# Designing a minibinder for GreA

The target is transcription elongation factor GreA from Ruthia magnifica subsp. Calyptogena magnifica.

Target sequence: MENIPMTVFGAKVLEAELLKLKNVSRPRIIENIVTARAHGDLKENAEYHAAKEEQGFIEGRIKEVESKLSRMQVIDVTKLNQDGRCVFGTTITLMNIEDDSETTYKIVGEDEADIILGKISCHSPIASALMGNEEGDEVTVKAPKGDIVYEVLSVEYI

Starting binder: GKEERLEEIARKNFSPEDTRFLEEVGRSLLKRGANEEDVEKAVKQIEKLFGSKEQLEKVKAYLSVFVEDRPKLQEKAVKELEKAIKKR

In silico complex, binder last:
Amino acid sequence: MENIPMTVFGAKVLEAELLKLKNVSRPRIIENIVTARAHGDLKENAEYHAAKEEQGFIEGRIKEVESKLSRMQVIDVTKLNQDGRCVFGTTITLMNIEDDSETTYKIVGEDEADIILGKISCHSPIASALMGNEEGDEVTVKAPKGDIVYEVLSVEYI
Amino acid sequence: GKEERLEEIARKNFSPEDTRFLEEVGRSLLKRGANEEDVEKAVKQIEKLFGSKEQLEKVKAYLSVFVEDRPKLQEKAVKELEKAIKKR
Repeated sequence: MENIPMTVFGAKVLEAELLKLKNVSRPRIIENIVTARAHGDLKENAEYHAAKEEQGFIEGRIKEVESKLSRMQVIDVTKLNQDGRCVFGTTITLMNIEDDSETTYKIVGEDEADIILGKISCHSPIASALMGNEEGDEVTVKAPKGDIVYEVLSVEYI
Repeated sequence: GKEERLEEIARKNFSPEDTRFLEEVGRSLLKRGANEEDVEKAVKQIEKLFGSKEQLEKVKAYLSVFVEDRPKLQEKAVKELEKAIKKR
């Protein structure tokens, strides 16, 4: 099984979710099923059937999170050789050469991506083009609107 | 269902890489509230990669389905994309 890269923060969030699922969600739904069975005829009991459906989602999510935790490789960017290269976990400020606009992105794992917060997946077009480049480099990103050329203004290991 | 419709729109209109990006945008929007600032930020990120009226119309169709279970979010996302389309 190949390891999946994940930031320190992302790993902590995923571990906390697993604990909540196991210690809160799973016991709650088991109790709901018990309560629903006490209300009578199981074949036509909408409460029971809804609870069983939710149990399936909870158990499925638990298995998914456990699989991810077993496959993950946590990368602490603050402990890397900080040679200015864009690597997983780095925070990169770019300047679009055409219009001089600046944008800051952090390269994160697929499961922790959130474009609104500037967290881009390491598999995204922008992150893929940035990998291995360093401060001062020009990087070309292929996009539906055409090639976009950025200059890497800074790479931070934070 | 919804997933099948999303797959059909994506297959007709976008590369696998662009579809992955739009899925990430949709998931980001669903994780957060339907406030106007977050929708504006999402659309600005889309405009960095999709420039033409035709491209943005296809994005609008895709994201409208992606967030259809959240009507207030859907309405705001469609409005912001329509603004972006009119600028073209």

All the structures and outcomes here are computed predictions, and none comes from an experiment.

## Helix 2 and its neighbors

What does F21E+V25F+F50L do to the starting binder, our first incumbent? Its Phe21 and Val25 rest against target Ile115, and its Phe50 against target Pro144. Computed binding goes down sharply. No reliable bound arrangement emerges, though adding charge and bulk beside a nonpolar isoleucine is a plausible cause.

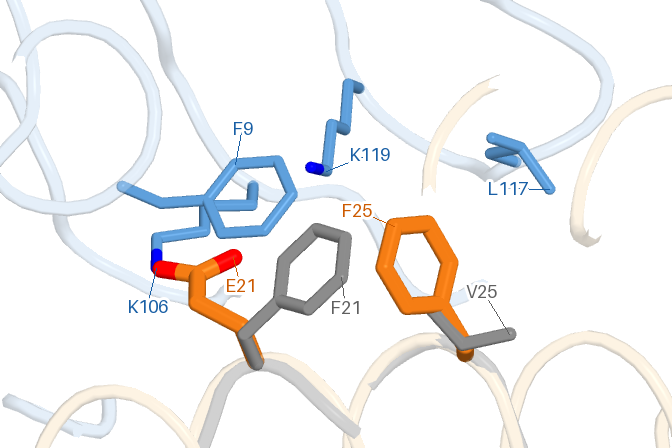
F21E and V25F with target Phe9, Lys106, Leu117 and Lys119; old side chains are gray, new ones orange and target residues blue. Only one of the repeated predictions is pictured each time, with dashes for its possible hydrogen bonds; the text counts only contacts that most of the models share.

How about R20Y+Q45E+K72E? The binder's Arg20 grazes target Glu110, its Gln45 hydrogen-bonds to target Tyr105 and touches target Ile115, and its Lys72 has no lasting contact. Computed binding goes up, making this mutant the incumbent. Tyr20 lies against target Glu110, Ser121, His123 and Ser124 and hydrogen-bonds to that Ser121, while Glu45 keeps the glutamine's contacts. The ring's broader footprint probably helps, but its contribution is not isolated.

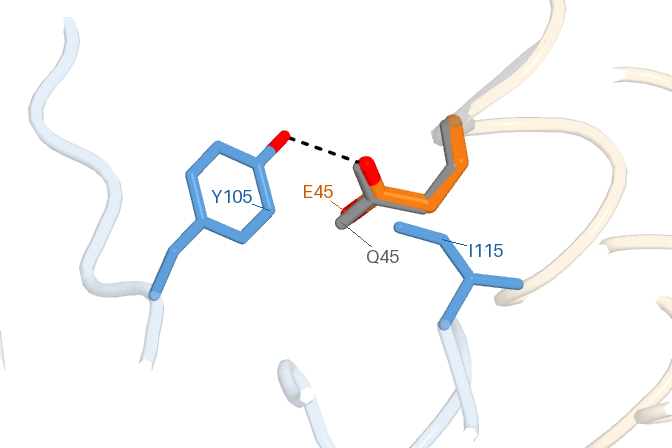
Q45E with target Tyr105 and Ile115.

What follows from K31F+R32Y+E47D? Binder Lys31 hydrogen-bonds to the backbone of target Ala113. Binder Arg32 forms a salt bridge with target Asp114 and touches target Ile116 and Leu117, and the backbone of binder Glu47 bonds to target Lys145. This mutant is expected to be a far weaker binder. Its placement is uncertain, but aromatic rings may be poor replacements for flexible, positive side chains near an aspartate.

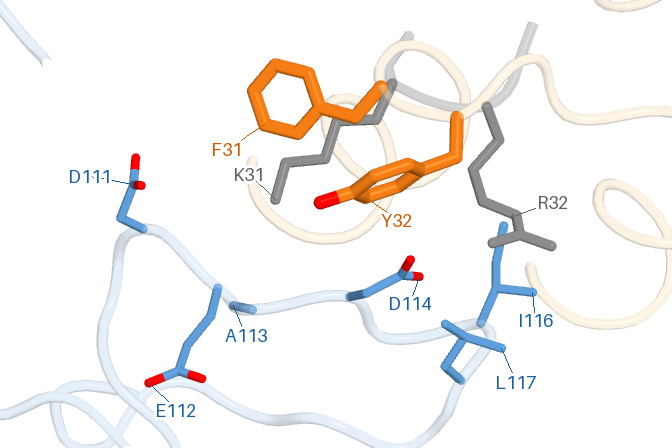
K31F and R32Y with target Ala113, Asp114, Ile116 and Leu117.

Where does E24L+K31Y+L49E lead? Binder Glu24 sits near the like-charged target Glu110, and binder Lys31 bonds to target Ala113. Binder Leu49 touches target Ala143 and shares a backbone hydrogen bond with target Lys145. Computed binding goes far down, leaving no trustworthy complex. A charge in the leucine's nonpolar setting could be partly responsible.

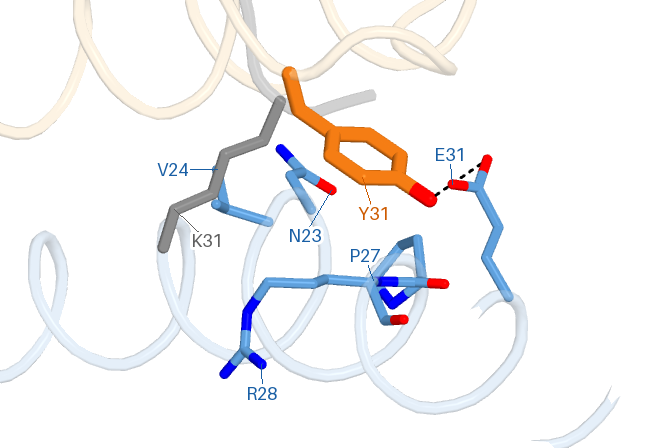
K31Y with target Asn23, Val24, Pro27 and Arg28.

## The rim and the helices behind it

Does E17V matter, given that binder Glu17 only brushes target Pro125? Computed binding holds about level, and the incumbent stays. Val17 and binder Phe21 now settle against that proline, but binder Ser28 loses its hydrogen bond to target Asp114, and binder Ala42 leaves target Ile116. The gains and losses may cancel.

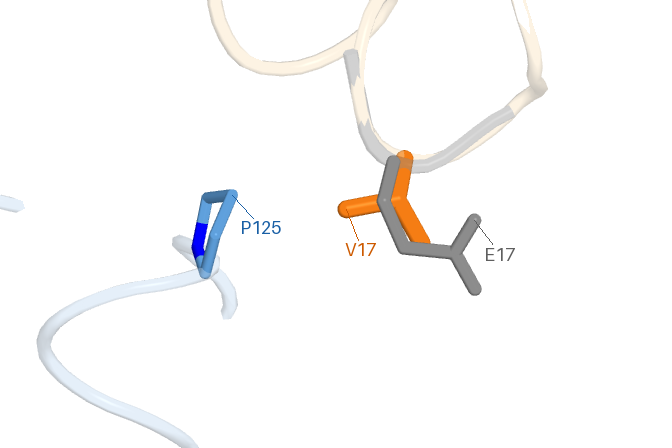
E17V with target Pro125.

What comes of E57R+A61L+A77V, at positions in helices 4 and 5 with no stable target contact? The mutant is expected to be a stronger binder and becomes the incumbent. The new residues do not engage GreA either. Elsewhere, binder Tyr20 gains a hydrogen bond to target Glu110, binder Ser28 switches its backbone partner from target Ile115 to Ile116, and binder Arg32 leaves target Leu117. These shifts do not clearly explain the gain; better internal packing is one possibility.

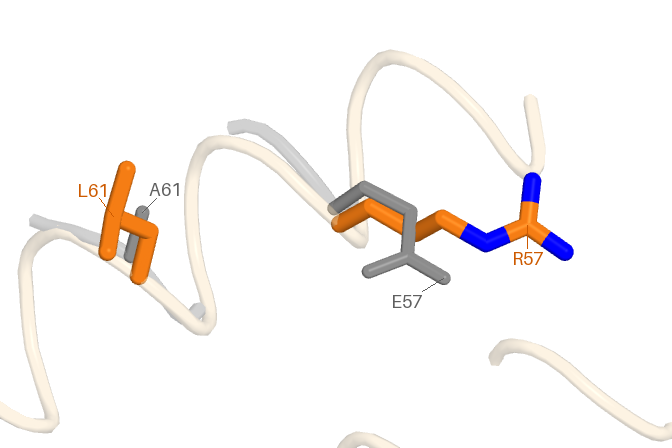
E57R and A61L, with no target residue close enough to draw.

## The contact face of helices 2 and 3

How does K41Y+E45W+E47D fare? In helix 3, Lys41 leans on target Ile116, Glu45 bonds to target Tyr105 and touches target Ile115, and Glu47 bonds through its backbone to target Lys145. Computed binding goes down steeply, with no dependable placement. The large rings may crowd this surface, and tryptophan cannot accept a hydrogen bond as glutamate does.

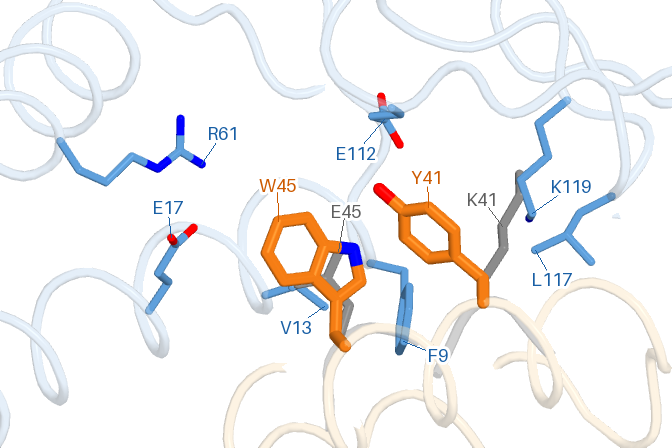
K41Y and E45W with target Phe9, Val13, Glu112 and Leu117.

And E17T+D18I+E24N? On helix 2, Glu17 now rests on target Pro125, Asp18 meets target Pro144, and Glu24 skims target Ala113, Ile115 and Ser121. Computed binding is essentially unchanged, so the substitutions are not kept. Both proline contacts survive. Asn24 touches target Ala113 and hydrogen-bonds to target Glu110, which also gains a salt bridge with binder Arg27. However, binder Tyr20 loses its bonds to target Glu110 and Ser121, suggesting an even trade.

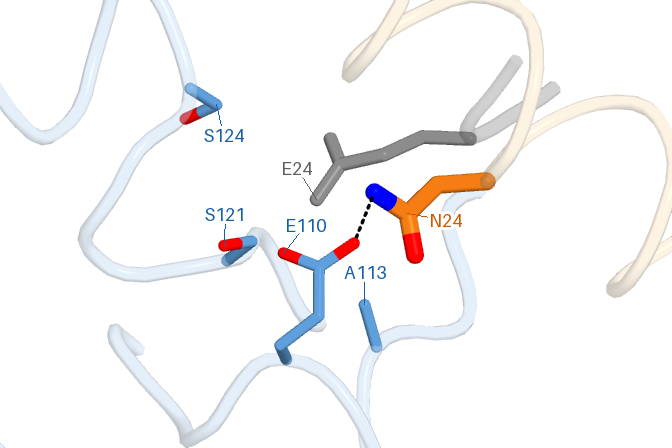
E24N with target Glu110, Ala113, Ser121 and Ser124.

What happens with L22I+R32N+K48L? Binder Leu22 has no regular target partner, while binder Arg32 pairs with target Asp114 and touches target Ile116. Binder Lys48 hydrogen-bonds to target Thr103 and Tyr105, and through its backbone to target Lys145. A much weaker binder is expected. Asn32 hydrogen-bonds to target Asp114 and binder Lys31 takes over the salt bridge, but Leu48 keeps only the backbone bond. Contacts with target Pro125, Pro144 and His123 also slip. Losing the long, positive side chains probably contributes.

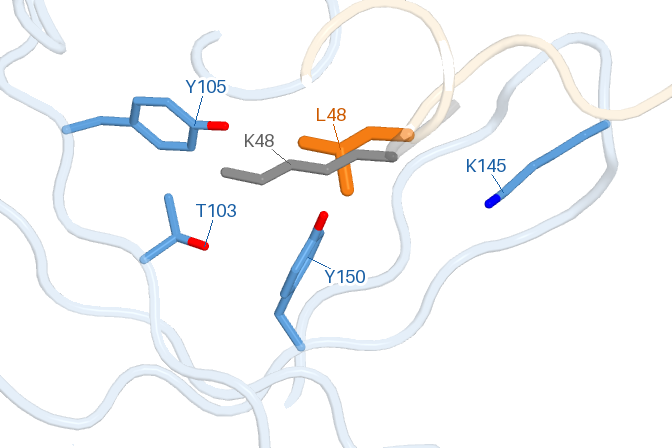
K48L with target Thr103, Tyr105, Lys145 and Tyr150.

What is the effect of E24T+D38M+K48D? The binder's Glu24 makes only glancing contacts, its Asp38 meets target Ile116, and its Lys48 bonds to target Thr103 and Tyr105. Computed binding goes down heavily, and the contacts cannot be read reliably. Aspartate may be too short to reach the lysine's partners, and it reverses the charge.

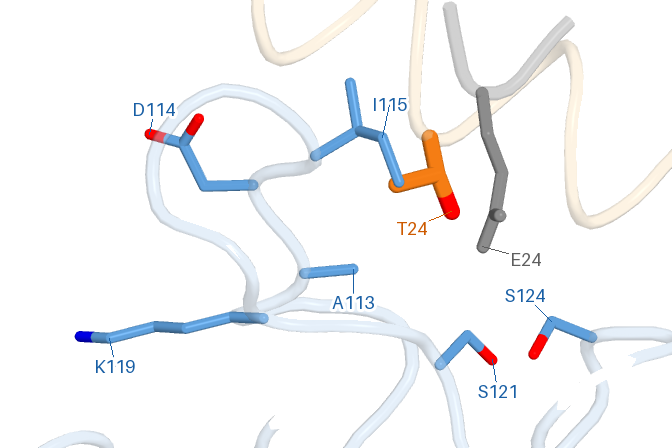
E24T with target Ala113, Ile115 and Ser121.

How does the binder respond to S28W+K41S+K48W? Its Ser28 nestles against target Asp114 and Ile116, hydrogen-bonding to both. Its Lys41 touches the same isoleucine, and its Lys48 reaches target Thr103 and Tyr105. The mutant is expected to be a far weaker binder, with no convincing bound position. One likely problem is fitting tryptophan into a serine's space.

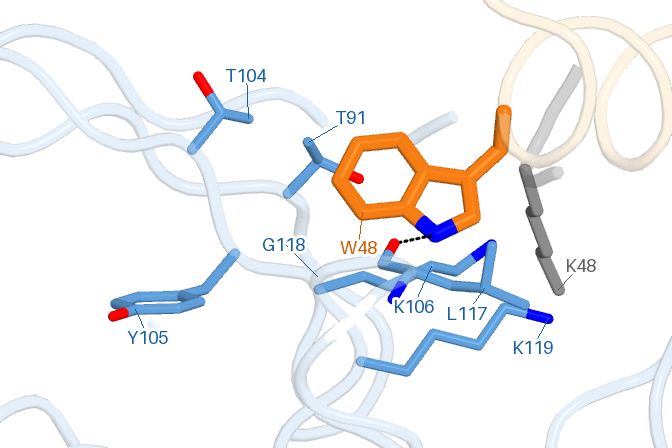
K48W with target Thr104, Tyr105, Lys106 and Leu117.

What about S28I+K31H+R32M, all on helix 2? Ser28 and Arg32 engage target Asp114 and Ile116, while Lys31 bonds to target Ala113. Down goes computed binding, by a wide margin. The complex is too uncertain to interpret, but isoleucine and methionine lack the hydroxyl and charge that presumably suit the aspartate.

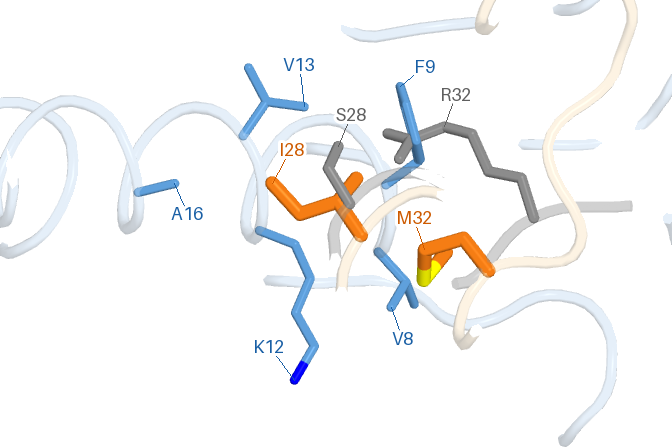
S28I and R32M with target Val8, Phe9, Lys12 and Val13.

What if the serine stays, in E24T+K31H+R32M? This replaces the binder's lightly engaged Glu24 along with its Lys31 and Arg32, the partners of target Ala113 and Asp114. Computed binding again goes far down, without a credible placement. Suspicion falls on the shared K31H+R32M pair, although E24T also appears in another mutant predicted to be much weaker.

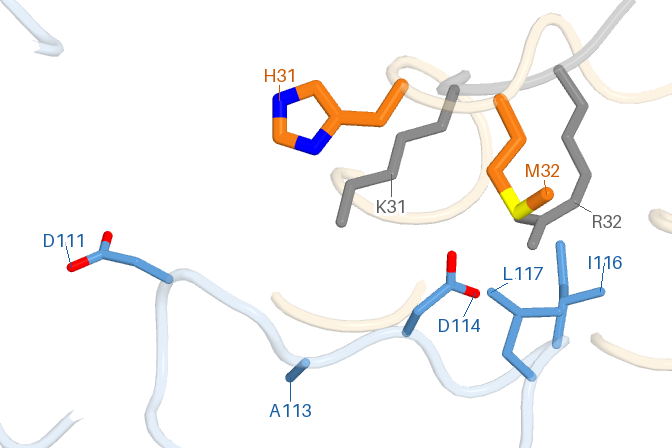
K31H and R32M with target Ala113, Asp114, Ile116 and Leu117.

## The loops and the edge near target Lys145

Does S15A make a difference, at a loop serine with no persistent target contact? Computed binding goes up, and the mutant becomes the incumbent. Ala15 makes no lasting contact either, but binder Glu24 gains a hydrogen bond to target Ser121. The substitution may act indirectly, by adjusting how helix 2 sits.

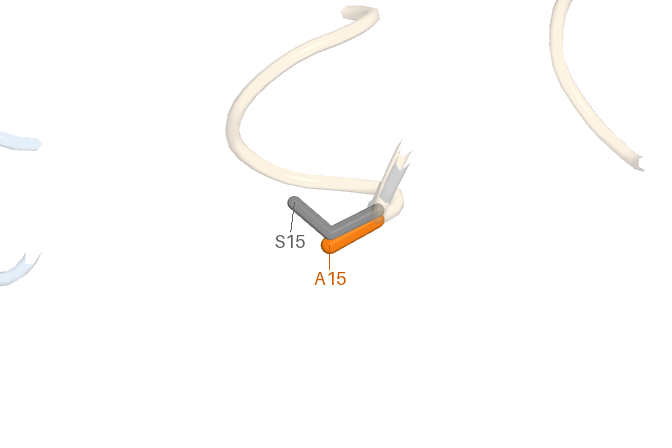
S15A, with no target residue close enough to draw.

What does E47W do, where binder Glu47 bonds through its backbone to target Lys145? This mutant is expected to be a weaker binder. Trp47 only grazes the lysine, and binder Arg88 brings a like charge near it. Binder Tyr20 also loses its bond to target Glu110 and its packing against target Ser121 and His123. The glutamate's negative charge may help seat this edge.

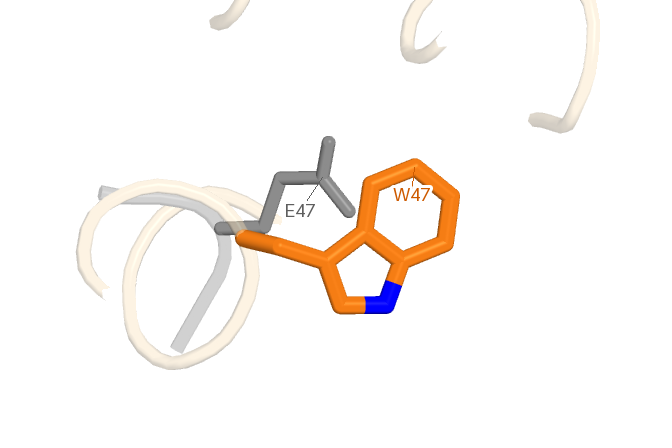
E47W, with no target residue close enough to draw.

How does G51A compare, at a loop glycine that scarcely reaches target Lys145? Computed binding stays about the same, and the incumbent stands. Ala51 rests against the lysine, but binder Glu47 and Lys48 lose their backbone bonds to it, and binder Glu24 loses its bond to target Ser121. The added packing appears only to offset those losses.

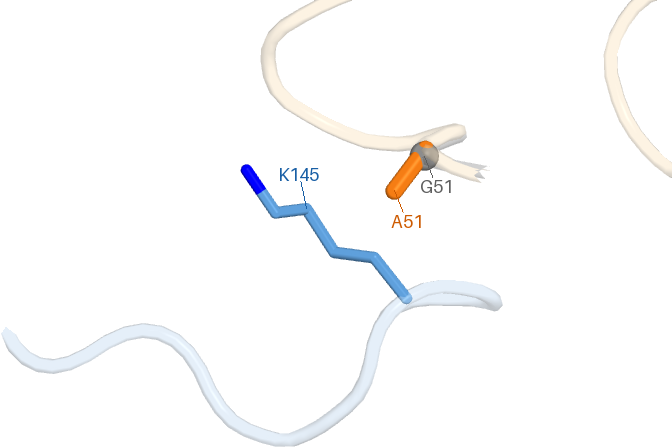
G51A with target Lys145.

## What GreA wants from a binder

The best design carries S15A+R20Y+Q45E+E57R+A61L+K72E+A77V and is expected to be a far stronger binder than the start, with a confidently predicted interface.

Final binder: GKEERLEEIARKNFAPEDTYFLEEVGRSLLKRGANEEDVEKAVKEIEKLFGSKEQLRKVKLYLSVFVEDRPELQEKVVKELEKAIKKR

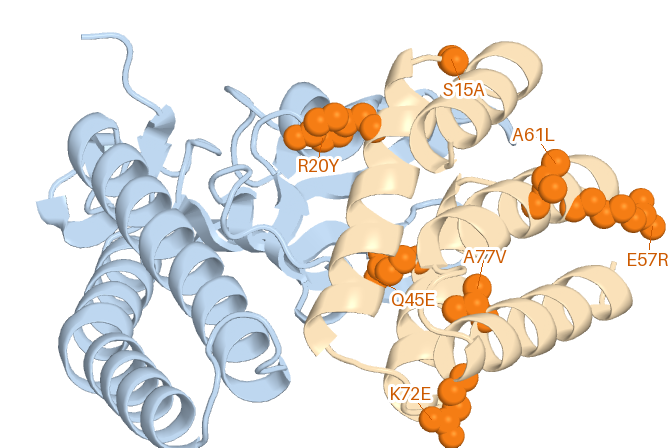
The whole final complex, with the target pale blue, the binder pale orange and side chains that differ from the start as orange spheres.

The predictions favor covering target Ile115 and Ile116 with a surface that includes the binder's nonpolar Val25, Leu29 and Ala42. Beside it, they favor a small hydrogen-bonding residue at binder position 28 and long, positive ones at 31 and 32, facing target Ala113 and Asp114. Binder Tyr20 extends the interface around target Ser121. Binder Glu45 and Lys48 supply polar partners for target Tyr105, while nonpolar binder Leu49 and Phe50 cover target Ala143 and Pro144.

The predictions disfavor tryptophan at binder position 47, and combinations that crowd the central contacts, put charge at nonpolar ones, or remove the positive side chains at 31, 32 or 48. Most of these preferences are inferred from grouped substitutions. What the predictions favor overall is preserving the center's chemistry while exploring the rim and positions away from the target.